# Editing a nanobody against an MGMT family protein

The target is an MGMT family protein: MESHCDDFYERVYILVRQIPRGKVTTYGHIARALGLRSGARLVGWALNAARYRPDIPCHRVVNRRGELSGKMHFATPTLMRELLESEGVRVENDRVDLRRYLWIPPTL

The starting nanobody, numbered sequentially along its chain: QLQLVESGGGLVQAGGSMRLSCAASRNVALDVVGWHRQAPGKQRELVAKILGSRPDYADSVKGRFTISRDNTKNTVYLQMNSLKVEDTAVYYCAALEISTAEIYWGQGTQVTVSS

Backbone model:
């Protein structure tokens, strides 16, 4: 029975669509907003499963250091950076300055 | 717009029990729903929250309070047992609506625990 995993993936996708254009968040912040204290890896798996879904802005999710760790799941090695730059996010050495661009989803 | 309406508050003696209800205006099975409280002169604090079947509690209420929900009635409950005077507060239902990344609050219900 995988209904809980499917529900978790769907919650990830719903929340990721809320990341504002021109901002990023981290796998960890998404996981914590959804009630998982150490679920960043599960968020990564969910986003990898969404790589065919153009409605889900997976490019706006980076690791805790601001690195584009998911870039190899995009159609080209530079597409994640190109999508971020098209939204006005400065990317240097495959890293985004979280002090400038981080959006934190609300938590209860 | 998600609306939340609390009920069940009132006056209770220390050691007693009380159950709060929060009726949501739509299905909230995918959202994070919970309870905060605010005592006079204090900051609002989380009491309990639930996502799916996974509850989380503040240390001060763990073992005494239980959050649960009935998705068929779009209602979330807070069962409060072994009440203490320090549990006196206005209790607010809150929900994080995942689809908008916004938090909605109820109007609050007063709980008064007398010794």
């Amino acid at each position: 029975m995988e209904s809980h995993c499917d529900d978790f993936y769907e919650r990830v996708y719903i929340l990721v669509r809320q990341i504002p254009r021109g901002k990023v968040t981290t796998y960890g912040h998404i996981a914590r907003a959804l009630g998982l204290r150490s679920g960043a890896r599960l968020v990564g798996w969910a986003l990898n499963a969404a790589r065919y879904r153009p409605d889900i802005p997976c490019h706006r999710v980076v690791n805790r250091r601001g690195e584009l760790s998911g870039k190899m799941h995009f159609a080209t090695p530079t597409l994640m950076r190109e999508l971020l730059e098209s939204e006005g996010v400065r990317v240097e050495n495959d890293r985004v300055d979280l002090r400038r661009y981080l959006w934190i989803p609300p938590t209860l | 717009q998600l609306q939340l309406v609390e009920s069940g508050g009132g006056l209770v003696q220390a050691g007693g029990s009380m159950r709060l209800s929060c009726a949501a205006s739509r299905n909230v099975a995918l959202d994070v729903v919970g309870w905060h409280r605010q005592a006079p002169g204090k900051q609002r604090e989380l009491v309990a929250k639930i996502l799916g079947s996974r509850p989380d509690y503040a240390d001060s209420v763990k073992g005494r309070f239980t959050i649960s929900r009935d998705n068929t009635k779009n209602t979330v409950y807070l069962q409060m047992n072994s009440l203490k005077v320090e549990d006196t507060a206005v209790y607010y239902c809150a929900a994080l609506e995942i689809s908008t990344a916004e938090i909605y609050w109820g109007q609050g219900t007063q709980v008064t625990v007398s010794s």

Every structure and binding outcome described here comes from computational prediction, not from measurement.

## The CDR loops and the target's tail

Round 1: What happens with A29Y+I98Y, which puts tyrosines in the nanobody's CDR1 and CDR3?

Prediction: Predicted affinity falls sharply, so the starting design remains the parent sequence, the best so far and the base for the next edit. In the parent, the backbone of A29 hydrogen-bonds to target R11, while I98 rests against target helix residues R11, I14 and L15. The variant cannot be placed reliably on the target. The rings may be too bulky, though neither can be blamed alone.

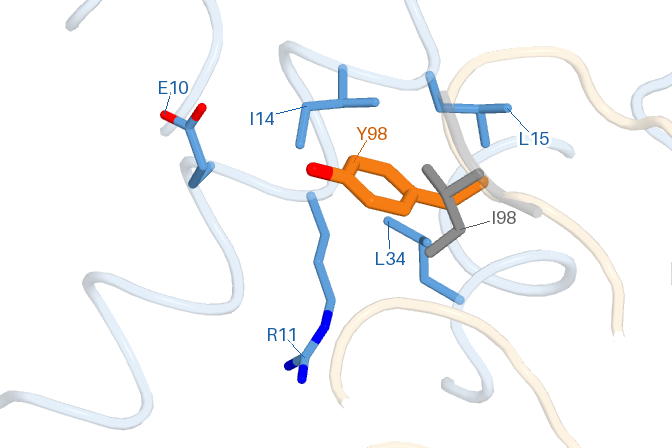
I98Y overlaid on the parent's pose near target R11, I14 and L15, with the old side chain gray, the new one orange and target residues blue. Here and below, any dashes link polar atoms that lie close in one sampled model; the text follows the consensus of the predictions, so the two can differ.

Round 2: How does K49N in CDR2 fare?

Prediction: The modelled interface deteriorates badly. K49 lies against L108, the target's last residue, and with asparagine there is no dependable pose. The shorter amide probably cannot replace the hydrocarbon stretch of lysine.

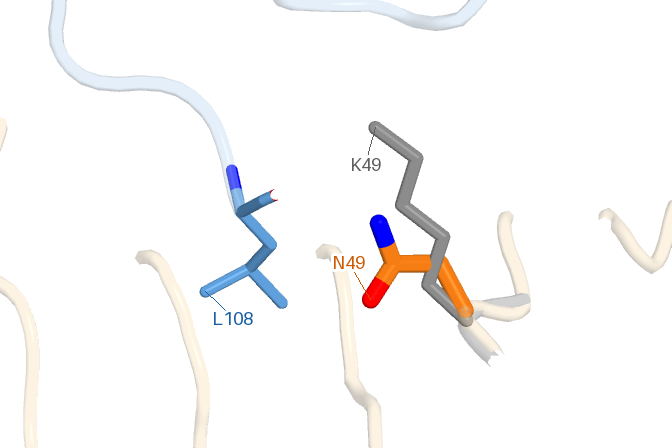
K49N overlaid on the parent's pose, beside target L108.

Round 3: What about A101F+I103N in CDR3?

Prediction: There is a large fall in predicted affinity. A101 fits against target Q18, W103 and P106, and the binder's I103 meets target P106 and L108. The variant's placement is uncertain. Crowding by phenylalanine, lost nonpolar contact with asparagine, or both could be responsible.

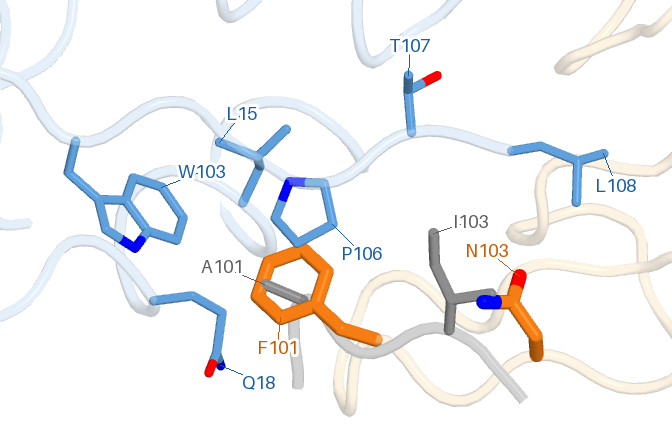
A101F+I103N among target Q18, W103, P106 and L108.

Round 4: What does I103K do on its own?

Prediction: Predicted affinity falls. Isoleucine's contact with target P106 and L108 gives way to an uncertain pose, suggesting that these nonpolar residues prefer a hydrocarbon neighbor to a charged one.

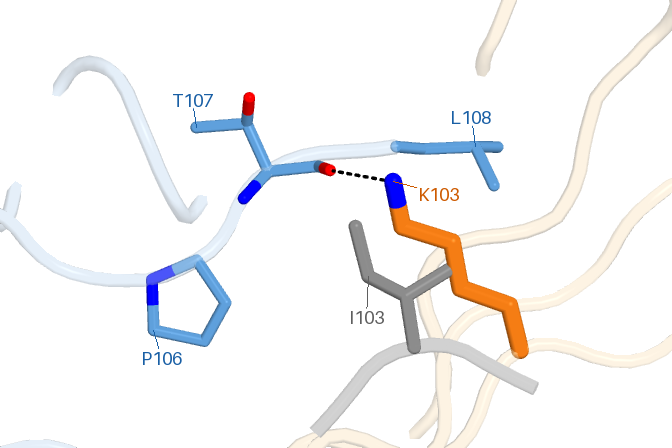
I103K beside target P106, T107 and L108.

Round 5: What comes of G34M, which adds a side chain in CDR1?

Prediction: The modelled interface deteriorates severely. G34 only grazes target L108, and the methionine variant has no reliable placement. Glycine may leave room that the target's tail needs.

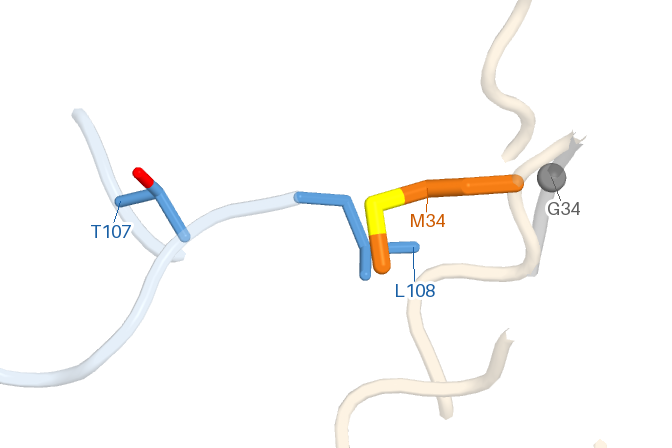
G34M overlaid on the parent's pose, near target T107 and L108.

## CDR3 between the target's helices and tail

Round 6: Does L96I, a swap between isomers in CDR3, make a difference?

Prediction: The modelled interface improves, and this variant becomes the parent sequence. I96 keeps leucine's contacts with target P106 and L108 and adds target T107. Elsewhere, A94 settles against target L108, and the L30 backbone gains a hydrogen bond to target Q18. Branching closer to the backbone may seat the target's tail more snugly.

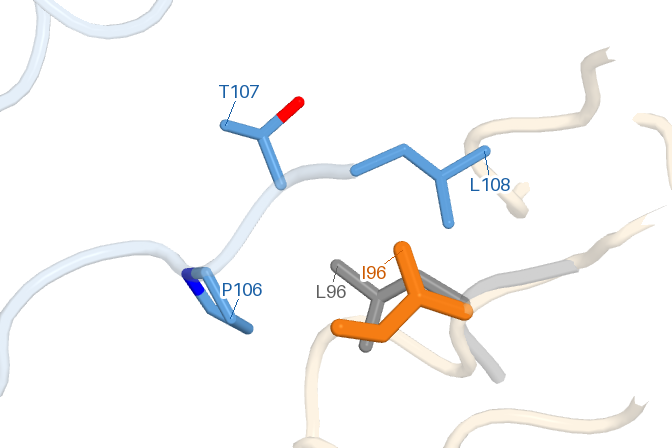
L96I with target P106, T107 and L108, the old binder overlaid on the new pose.

Round 7: What follows from I96L+I98L, which reverses that edit and makes the same swap farther along CDR3?

Prediction: Predicted affinity rises greatly, making this the new parent sequence. The binder shifts, and L96 meets target A33, P106 and L108. In the previous parent, I98 lies against target L15, Q18, W103 and P106, whereas L98 sits against target R11, I14 and L34.

The backbones of A29 and L30 regain their hydrogen bonds to target R11. L30 also leans on that arginine, leaving target I14 and Q18, and K49 loses a hydrogen bond to target T107. Only I98L now separates the design from the start, so the gain over the start belongs to it. Leucine's shape plausibly fits better between the target's helices.

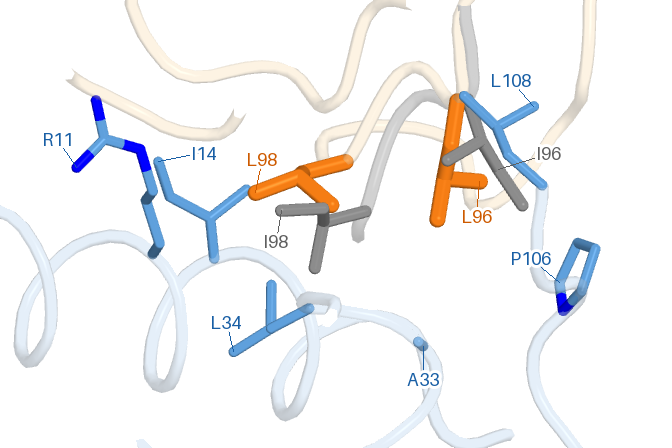
I96L+I98L with target R11, I14, A33, L34, P106 and L108, the old binder overlaid on the new pose.

## CDR1 and CDR2 around target R11

Round 8: How does the new parent respond to L30T in CDR1?

Prediction: Predicted affinity falls steeply. L30 holds target R11 through backbone hydrogen bonding and close packing, but T30 merely brushes target I14. The binder shifts: A29 loses target R11, and CDR2's L51 and R54 lose target L34 and L36, respectively. New contacts from K49 to the target's tail and from L51 to target L15 do not compensate. Leucine's longer side chain may help position the CDR1 backbone.

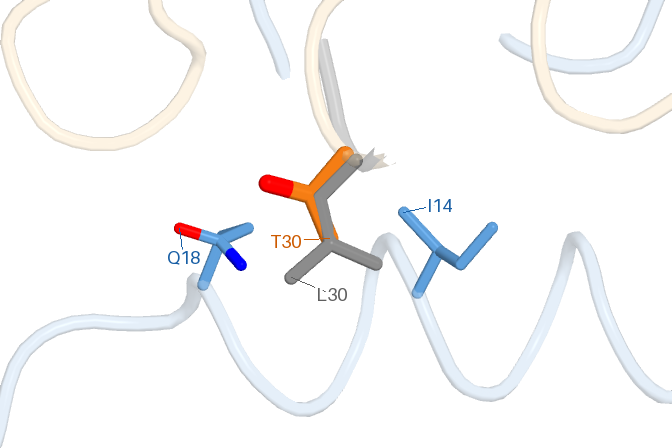
L30T near target I14 and Q18, the old binder overlaid on the new pose.

Round 9: And L30Y+G52R, spanning CDR1 and CDR2?

Prediction: The modelled interface deteriorates markedly. Y30 still lies against target R11 but lacks the backbone hydrogen bond. Where G52 hardly reaches target R11, R52 forms a salt bridge with target D7 while bringing its positive charge near that same R11. Repulsion or the missing hydrogen bond may outweigh the salt bridge.

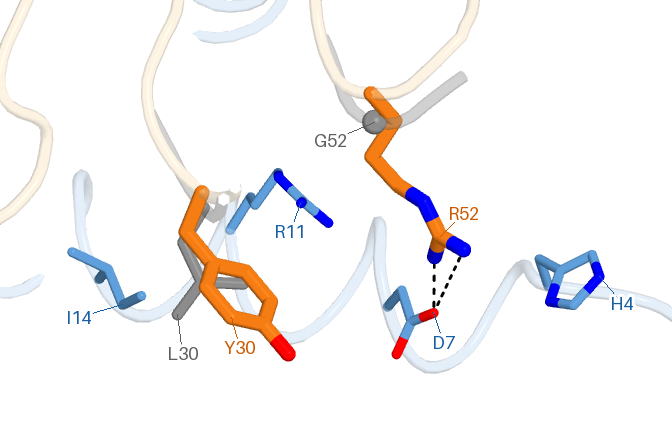
L30Y+G52R with target H4, D7, R11 and I14.

## Light contacts in CDR3 and CDR2

Round 10: What is the effect of A94T at the base of CDR3?

Prediction: Predicted affinity falls a long way. Either residue only skims target L108, yet the pose changes, and A29 and L30 lose their hold on target R11. The larger, branched threonine may nudge the binder, with the cost appearing in another loop.

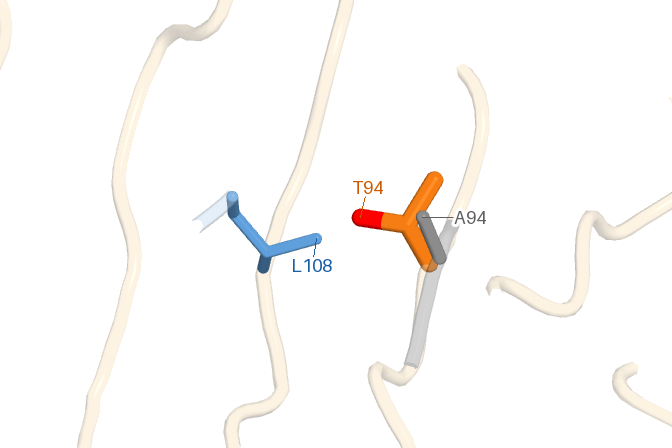
A94T beside target L108, the old binder overlaid on the new pose.

Round 11: What if CDR3 gains bulk through A95I+T100Y?

Prediction: The modelled interface deteriorates. Before and after, position 95 makes only glancing contact with target L108, as does position 100 with target Q18. The contacts do not explain the loss.

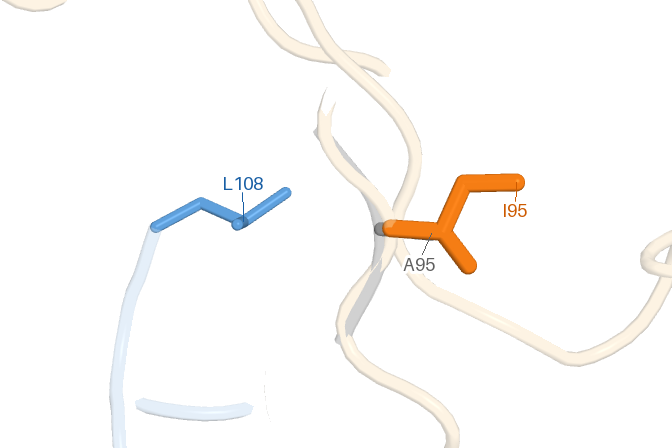
A95I near target L108.

Round 12: Does removing a CDR2 charge with D56N matter?

Prediction: Predicted affinity holds about level, and the parent sequence is kept. Both side chains just brush target G35, so the charge seems to contribute little.

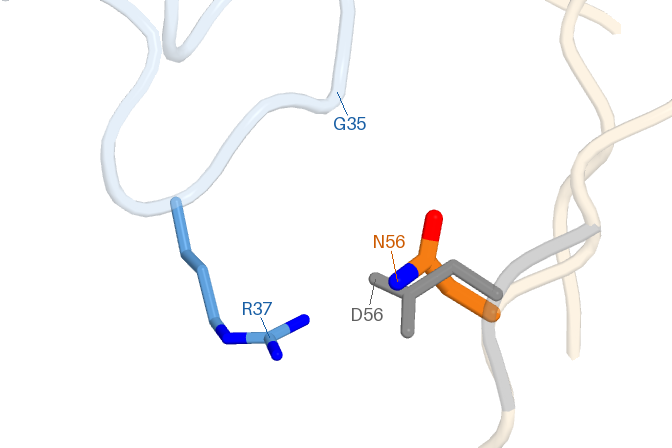
D56N near target G35 and R37.

## Across the target's helical face and tail

Round 13: What do the charges introduced by L30D+I103K do?

Prediction: They bring a steep fall in predicted affinity. D30 gives up target R11 for a salt bridge with target R17, while K103 keeps target L108 but loses target P106. The binder moves, and A29, L51 and R54 lose target R11, L34 and L36, respectively. Both positions have proved sensitive to single edits, so either could contribute.

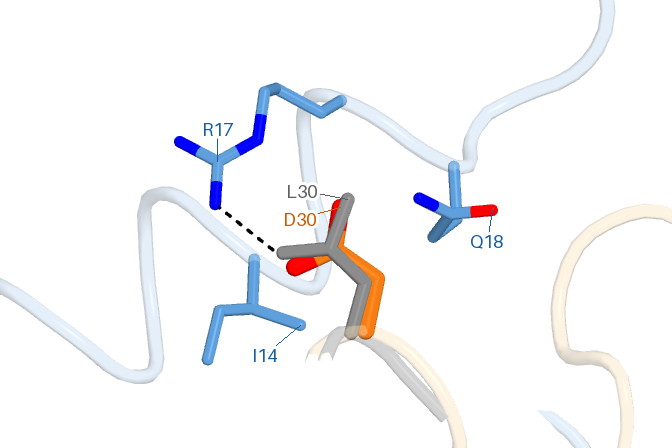
L30D with target I14, R17 and Q18, the old binder overlaid on the new pose.

Round 14: How does S99H in CDR3 turn out?

Prediction: The modelled interface deteriorates greatly. S99 hydrogen-bonds to target Q18 through its backbone. H99 also hydrogen-bonds to that glutamine and presses against it, and K49 gains contact with target L108. These contacts offer no clear explanation, although the original backbone geometry may matter.

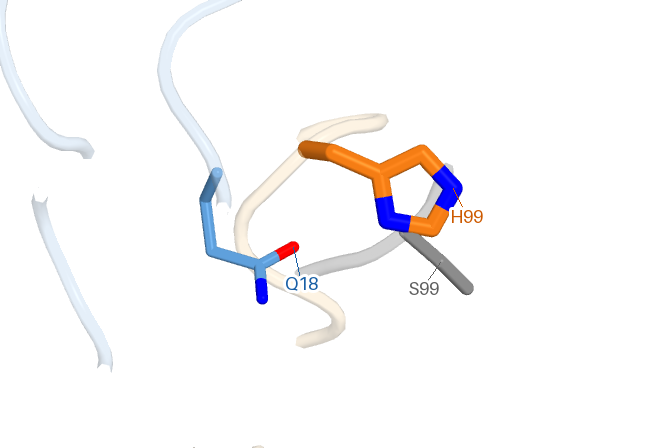
S99H beside target Q18, the old binder overlaid on the new pose.

Round 15: What results from L51H+L98D in CDR2 and CDR3?

Prediction: Predicted affinity falls heavily. Both leucines rest against target R11 and L34, with L98 also reaching target I14, and the variant has no trustworthy pose. Aspartate might seem a natural partner for arginine, but burying polar groups beside nonpolar ones is probably costly. The share of each edit is unknown.

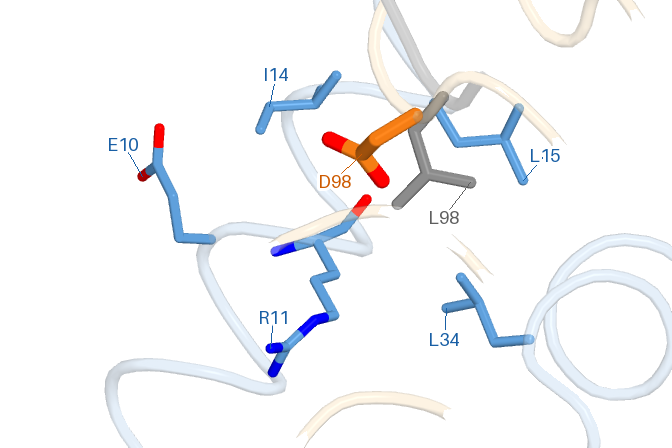
L98D overlaid on the parent's pose, near target E10, R11, I14 and L34.

Round 16: Where does L30H+I103R lead?

Prediction: The modelled interface deteriorates substantially. H30 lets go of target R11 and only grazes target I14. R103 trades nonpolar contact with target P106 and L108 for a hydrogen bond to the backbone of target T107. CDR3 gains other contacts with the tail, but the shifted binder loses the same A29, L51 and R54 contacts as in rounds 8 and 13, which also replace L30.

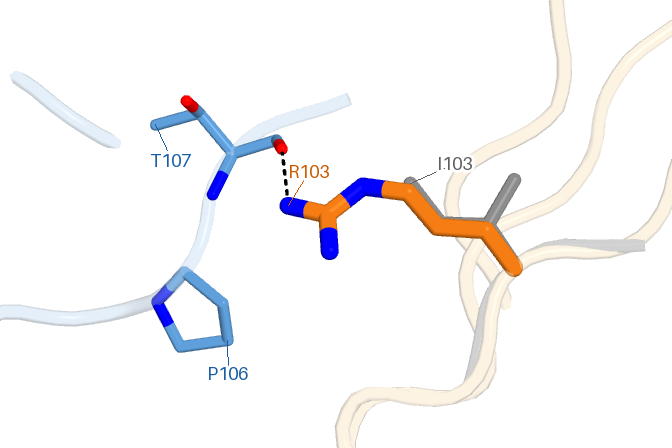
I103R with target P106 and T107, the old binder overlaid on the new pose.

## The rim of the interface

Round 17: What does Y57F, which removes a hydroxyl in CDR2, change?

Prediction: Predicted affinity is essentially unchanged, and the edit is not carried forward. Neither ring makes lasting contact with the target, which likely explains the indifference.

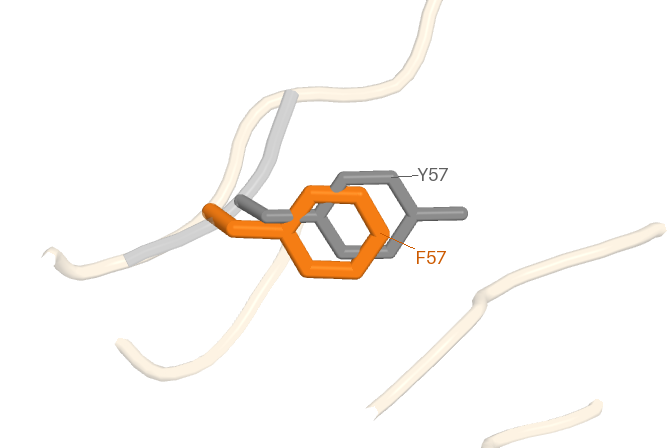
Y57F, with no target residue close enough to draw.

Round 18: How about K49Y+E102F, adding aromatic rings to CDR2 and CDR3?

Prediction: A severe deterioration of the modelled interface follows. In this parent, K49 lightly touches target R32, G35 and L108, and E102 skims target P106. The variant cannot be placed with confidence. There may be too little room for one or both rings, or the lost charges may matter.

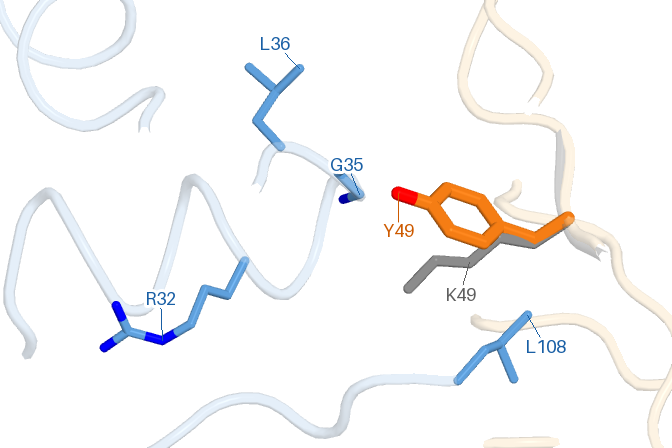
K49Y overlaid on the parent's pose, near target R32, G35, L36 and L108.

Round 19: What happens when T100A trims a CDR3 side chain?

Prediction: The modelled interface stays much the same, and the parent sequence stands. Threonine and alanine both have only marginal contact with target Q18, so the hydroxyl appears dispensable.

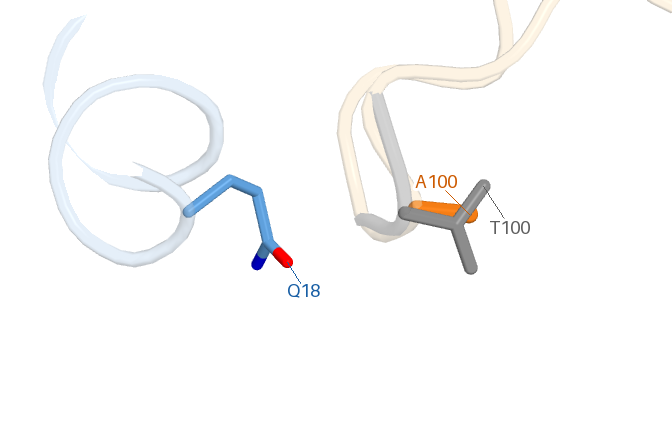
T100A near target Q18.

## What this target wants from a binder

The best design comes from round 7 and differs from the start only by I98L, with far higher predicted affinity and a confidently modelled interface: QLQLVESGGGLVQAGGSMRLSCAASRNVALDVVGWHRQAPGKQRELVAKILGSRPDYADSVKGRFTISRDNTKNTVYLQMNSLKVEDTAVYYCAALELSTAEIYWGQGTQVTVSS

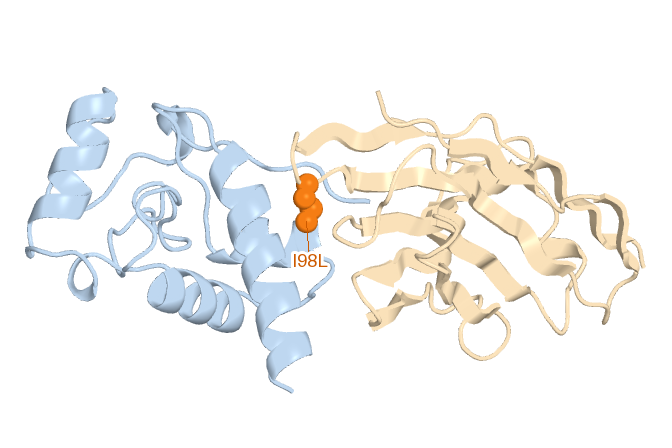
The whole final complex, with the target pale blue, the binder pale orange and the I98L side chain as orange spheres.

The predictions favor aliphatic side chains of the appropriate shape. On the target's helices, the binder's L98 covers target R11, I14 and L34 and outperforms isoleucine, with L51 alongside. At the tail, the binder's L96 and I103 meet target P106 and L108, while V32 and framework H36 also contact target L108. The binder's R54 rests against target L36.

The favored hydrogen bonds come from the binder's backbone: A29 and L30 to target R11, and S99 to target Q18. Leucine at 30 and serine at 99 are worth keeping, as are the small G34 and A94 and the long K49. A small residue at 101, against target Q18 and W103, also looks sensible, though that position changes only in a paired edit.

The predictions argue against polar or charged replacements at the nonpolar contacts, and against added bulk near the target's tail. New salt bridges do not rescue variants that loosen CDR1's hold on target R11. Modest edits at binder positions 56, 57 and 100 are tolerated but bring no predicted gain.